A nanobody against a DUF1491 family protein

The surface covered by this nanobody centres on a valine-rich strand of the target, a DUF1491 family protein from Alphaproteobacteria. The strand offers both hydrophobic side chains and exposed backbone, and it is flanked by charged residues from neighbouring strands, loops and helices. All structures and binding effects described here are model predictions, and experiments might show otherwise.

Target sequence: MSVKSHIWIAAYRKRCDLEALPCVVVRKGALDAGSIYICIRINDDQVWLMGPPAGPLLDDLGDRIFEPRFETAVPQGQIDDYLARQAGYDPDIWVLEVEDRDGKAFLR

Starting nanobody sequence: QVQLVESGGGLVQAGGSLRLSCAASGFTSSIASMAWYRQAPGKEREWVAAIVTLSGRTKYADSVKGRFTISRDNAKNTVYLQMNSLKPEDTAVYYCYVDSDDDYWGQGTQVTVSA

Structure prediction before any mutation:
Amino acid sequence: MSVKSHIWIAAYRKRCDLEALPCVVVRKGALDAGSIYICIRINDDQVWLMGPPAGPLLDDLGDRIFEPRFETAVPQGQIDDYLARQAGYDPDIWVLEVEDRDGKAFLR
Amino acid sequence: QVQLVESGGGLVQAGGSLRLSCAASGFTSSIASMAWYRQAPGKEREWVAAIVTLSGRTKYADSVKGRFTISRDNAKNTVYLQMNSLKPEDTAVYYCYVDSDDDYWGQGTQVTVSA
């Protein structure tokens, strides 16, 4: 049984707060089932875009799985363009941005 | 007590401009981002634009890019939406959204663009 998107996001943001990682909701999606995209910002030129997996949504512990959309960190502008296209296909997506110089934000 | 006060809506002819304002007050936690959404009759609420508070980075829906500009006055905790080259399809109730310790929504302001 998967956790509703807005509840997962609230818990994730609390984890970020505990580690002093700024976490911002840039785009609010559907509360229950909106797909979640997370930009892990190292700096303006190096951003990991994490999104839903191709396979199972949850790991063996019941935690959501996220997979990178690009093979490397990329400039923020490239991610913004990608997400604008995704939002055209699916207006229910959530977009969060997390500042983390290590590029991990509990997801990598 | 948190309040979001929206203003600047109204009736305007196609090609015209309006500037929406949303004044945020009563927040005890930091404001992480501010955004505008809109809802036309019979349609779902649509994200329009957002600004990340500390960095000032802005983001826009493709439908409004180049016509709308979101900006913020940090001293007043006020977000603006400058809407230029308005089209009838921009007709909607526009809602202010604030991301802080919770989700906060304004009551909305009507924008009507006549042909």

Residues are numbered sequentially along each chain, without an antibody numbering scheme. At the outset, the binder's S33, Y37, W47 and D99 hydrogen-bond to the target backbone between V25 and K28, while its R57, K59, D99 and D103 form salt bridges. Each design is made from, and compared with, the best one so far, called the parent.

After V52I in CDR2, the binder is predicted to bind more tightly. Its valine only grazes the target's V26 and E97, whereas isoleucine packs against the target's V24. The extra methylene group probably lets the side chain reach a hydrophobic partner while keeping its branched shape. This design becomes the parent.

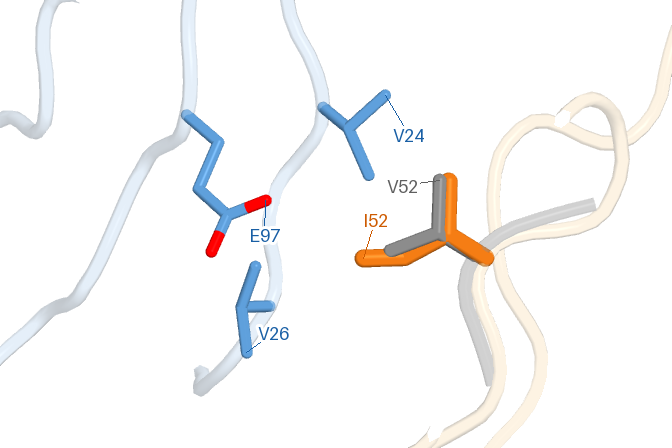
V52I beside target V24, V26 and E97, with the old side chain in gray, the new one in orange and target residues in blue. Throughout, dashed lines are the polar contacts of just the one model drawn; the text goes by what most predictions agree on, which may be fewer bonds.

Predicted affinity following R57Y, also in CDR2, falls far below the parent's. The binder's R57 occupies a site of mixed charge, forming salt bridges with the target's E97 and E99 while packing against the similarly charged R41. Tyrosine cannot form those bridges, which may contribute, but the design has no reliable pose from which to read new contacts.

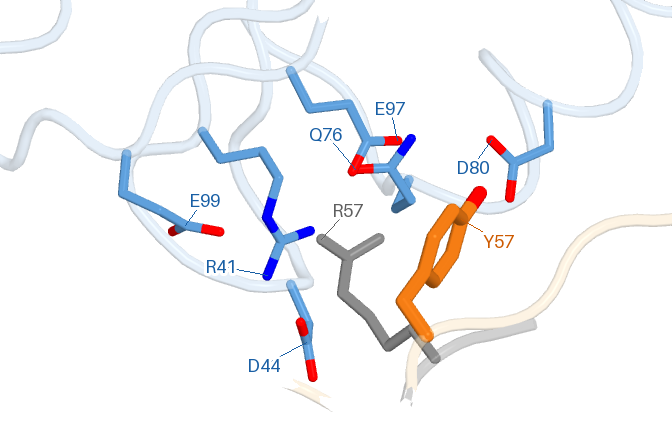
R57Y laid onto the parent's pose, near target R41, E97 and E99.

After S33Y in CDR1, the binder is expected to hold the target far more loosely than the parent does. The serine hydrogen-bonds to the backbone of the target's V25, and with tyrosine no convincing complex emerges. A position so close to the target's main chain plausibly has no room for a ring.

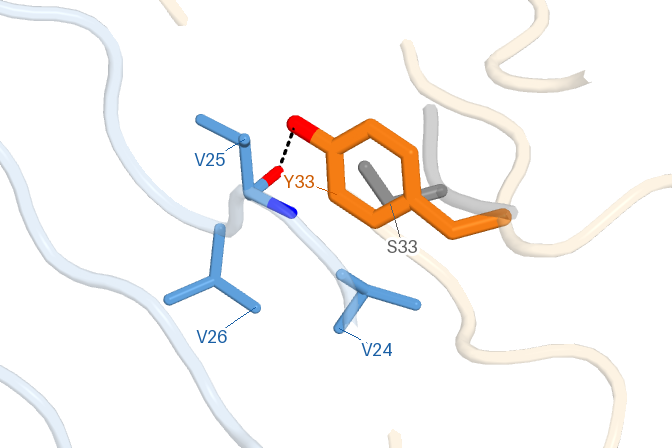
S33Y beside target V24, V25 and V26.

In the presence of R57E, modelled binding is greatly diminished. The glutamate forms a salt bridge with the target's R41, and elsewhere the binder's D62 picks up packing against the target's A84. However, the arginine's bridges are gone, and the new negative charge lies near the target's D80 and E97. Satisfying one basic residue apparently does not pay for entering an acidic neighbourhood.

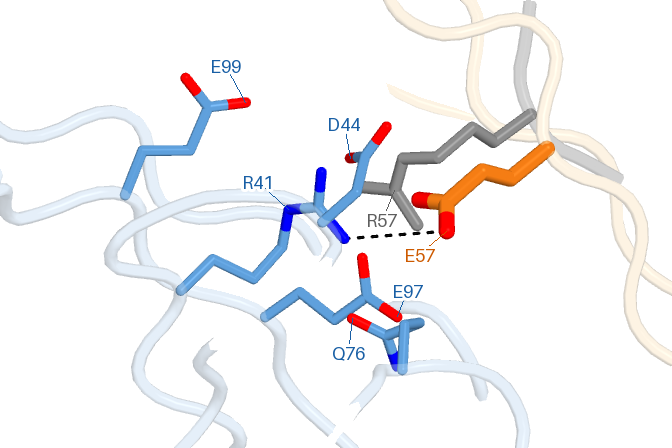
R57E near target R41, E97 and E99.

After I52E, R57G and Y97R together, the binder is predicted to bind much more loosely. These substitutions put a charge where isoleucine meets the target's V24, remove the arginine's salt bridges, and replace a CDR3 ring lying against the target's K28 with another positive charge. The binding mode is unresolved, and the loss cannot be assigned to any one of them.

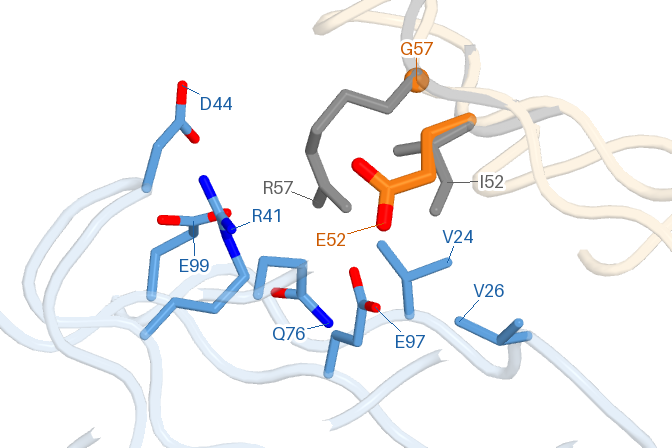
I52E and R57G laid onto the parent's pose, near target V24, V26, R41, E97 and E99.

With R57V, computed affinity decreases sharply relative to the parent. Valine is short and nonpolar, seemingly a poor match for the charged target residues that the arginine touches, though no dependable pose is available to confirm this.

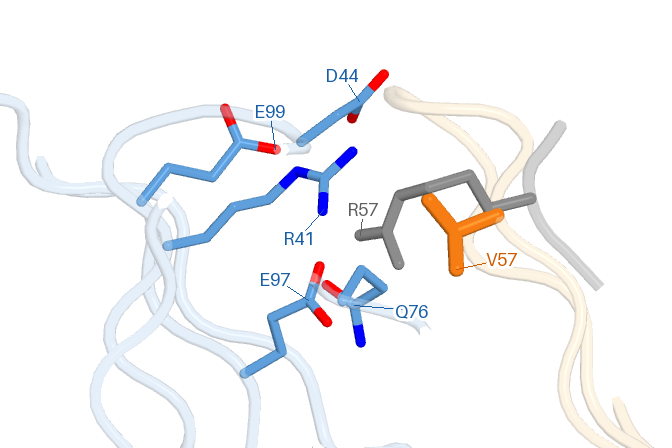
R57V near target R41, E97 and E99.

Carrying I52K, Y97Q and D103Y, the binder is predicted to grip the target far less firmly than the parent does. A charge again replaces the isoleucine at the target's V24, and the target's K28 is deprived of both its aromatic neighbour and its salt bridge to the binder's D103. Any of these could matter, and the model cannot place the binder with confidence.

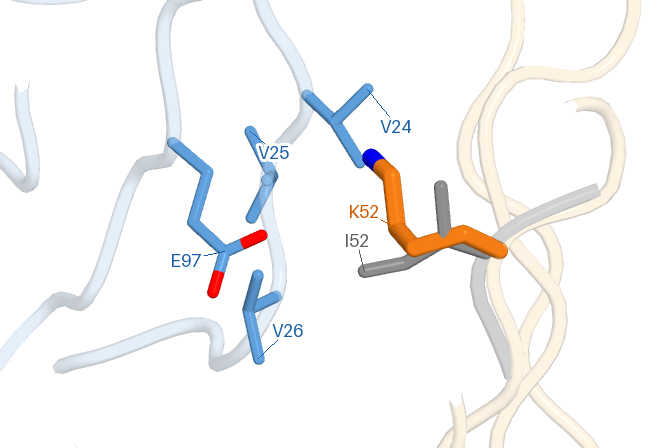
I52K laid onto the parent's pose, near target V24, V25, V26 and E97.

In the presence of R57S, predicted binding is diminished, although less severely than with the earlier replacements here. Serine gives up the arginine's contacts and makes no lasting ones of its own. A small polar residue may simply sit more harmlessly beside the target's charges.

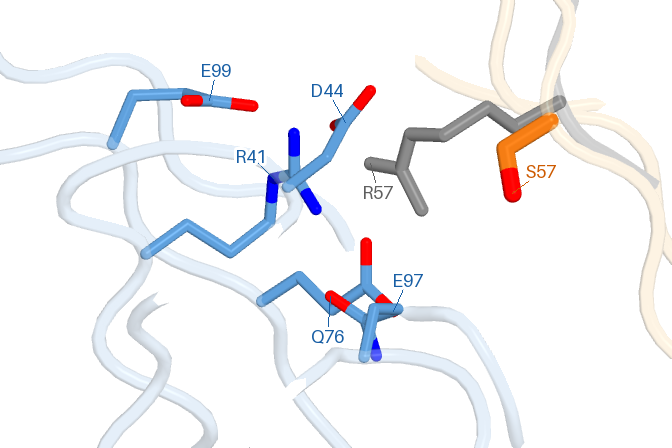
R57S near target R41, E97 and E99.

After R57K, the binder is expected to bind far more loosely, and its pose is uncertain. Lysine keeps the positive charge, so charge alone does not account for the arginine's contribution. The flat guanidinium group may be better able to lie against the target's R41 while reaching E97 and E99.

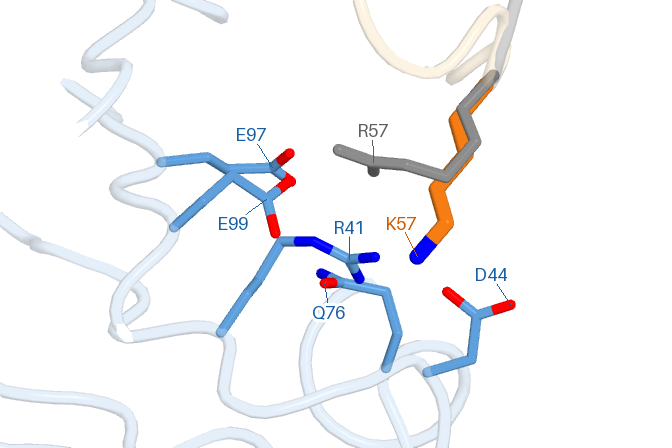
R57K laid onto the parent's pose, near target R41, E97 and E99.

Affinity following S33N is computed to drop steeply from that of the parent. Asparagine can form hydrogen bonds, yet no well-defined complex shows it taking over the serine's bond to the target's V25. As with tyrosine, the likely difficulty is a side chain whose size and geometry do not suit the approach to the backbone.

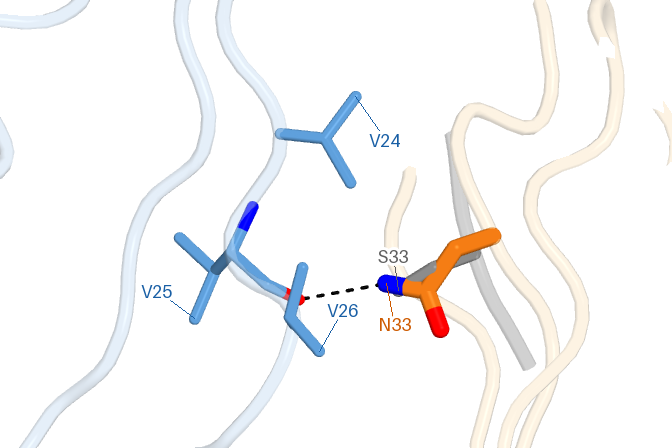
S33N beside target V24, V25 and V26.

After A32L in CDR1, the modelled binder holds the target more tightly than the parent does. Alanine and leucine both pack against the target's V24, so the partner is unchanged, but leucine presumably buries more of its hydrophobic surface. This design becomes the parent, now carrying L32 and I52.

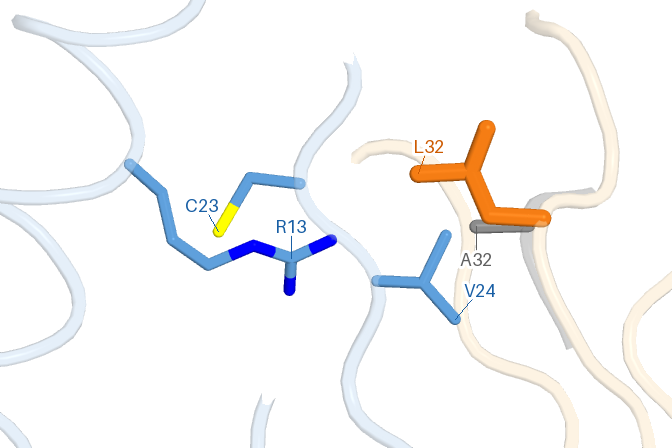
A32L near target R13, C23 and V24.

With S33G, A50Q and R57G present, binding appears greatly diminished in the prediction. The glycines remove the binder's hydroxyl next to the target's V25 and its salt bridges to the target's E97 and E99, while glutamine adds polar bulk in CDR2 where alanine just brushes the target's V26. No credible pose results, and the individual effects cannot be separated.

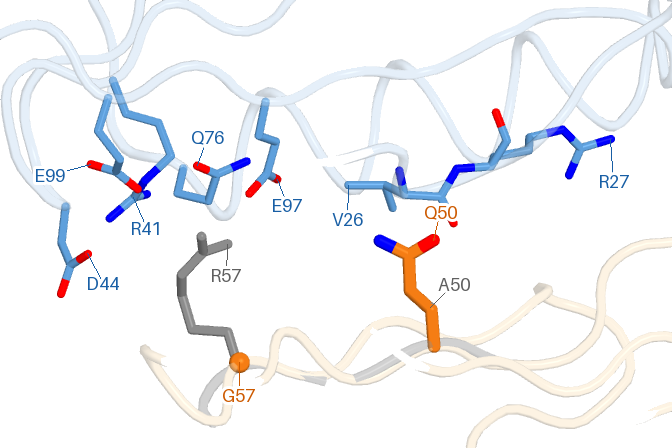
R57G and A50Q laid onto the parent's pose, near target V26, R27, R41, E97 and E99.

After S33T, R57N and Y97W, the binder is predicted to bind more tightly. Threonine keeps the hydrogen bond to the backbone of the target's V25 and also packs against that residue. Tryptophan keeps the tyrosine's contact with the target's K28 and extends to V25 as well. Asparagine surrenders the salt bridges and only skims the target's R41 and D44. Added packing around V25 may outweigh that loss, although no substitution is tested alone. All three pass into the new parent.

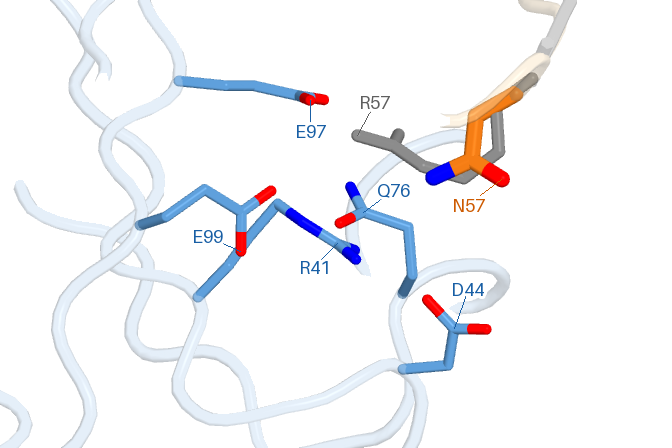
R57N near target R41, D44, E97 and E99.

Predicted affinity following L32H, K59T and D99Q decreases greatly against this parent. Histidine brings polarity to the contact with the target's V24. Threonine cannot reproduce the salt bridges from the binder's K59 to the target's D80 and E97, and glutamine lacks the charge with which the binder's D99 pairs with the target's R13. Without a trustworthy pose, the share of each is unknown.

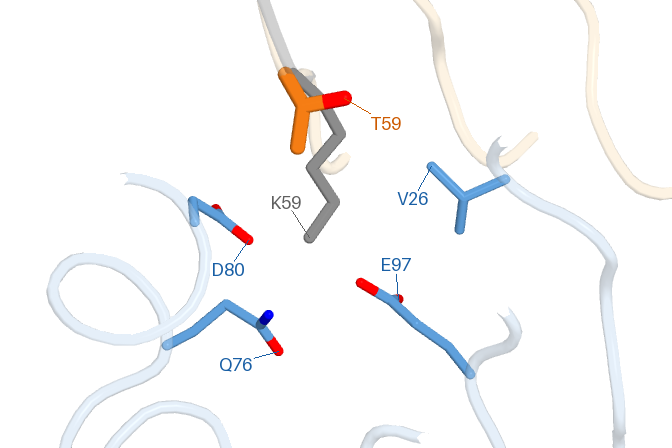
K59T laid onto the parent's pose, near target V26, Q76, D80 and E97.

After L32I, N57D and D103P, the binder's hold on the target is expected to be much weaker than the parent's. Isoleucine changes the branching against the target's V24, aspartate brings negative charge near its acidic residues, and proline removes the salt bridge to its K28 while constraining CDR3. The complex is poorly defined, so the result says little about any single substitution.

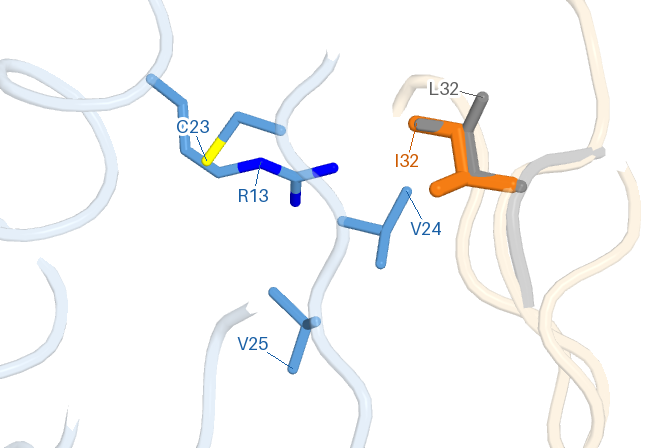
L32I laid onto the parent's pose, near target R13, C23, V24 and V25.

In the presence of N57S, modelled binding appears essentially unaffected, and the parent is retained. The asparagine's faint contacts with the target's R41 and D44 give way to a serine with no persistent partner. This suggests that the parent owes little to the asparagine in particular.

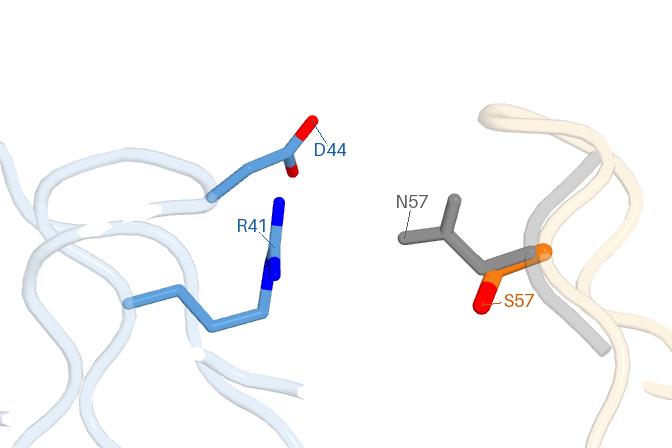
N57S near target R41 and D44.

The best design overall carries A32L, S33T, V52I, R57N and Y97W. It has a confidently modelled interface and is predicted to bind far more tightly than the starting nanobody.

Final nanobody sequence: QVQLVESGGGLVQAGGSLRLSCAASGFTSSILTMAWYRQAPGKEREWVAAIITLSGNTKYADSVKGRFTISRDNAKNTVYLQMNSLKPEDTAVYYCWVDSDDDYWGQGTQVTVSA

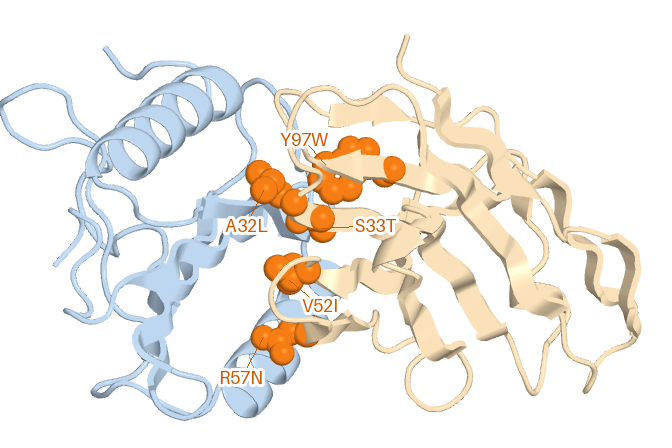
The final complex, with the target in pale blue, the binder in pale orange and side chains that differ from the start as orange spheres.

The predictions favor a binder that covers the target's valine-rich strand with hydrophobic side chains while hydrogen-bonding to its backbone. Leucine at binder position 32 and isoleucine at 52 suit the target's V24. Position 33 needs a small hydroxyl-bearing residue at the target's V25, and the best design pairs threonine there with tryptophan at 97, which spans V25 and K28. The framework residues Y37 and W47 supply further backbone hydrogen bonds. Around this core, the best design matches charges, joining binder K59 to target D80 and E97, K65 to D81, D99 to R13 and D103 to K28, although none of these pairs is tested in isolation.

At binder position 57, arginine is preferred over every single replacement tried in the earlier parent, but neutral asparagine or serine is accommodated once T33 and W97 are present. The predictions argue against tyrosine, valine, lysine or glutamate at 57, and against tyrosine or asparagine at 33. More tentatively, since the evidence comes from combined substitutions, they discourage charged or polar residues against the target's V24 and the removal of the salt bridges at binder positions 59, 99 and 103.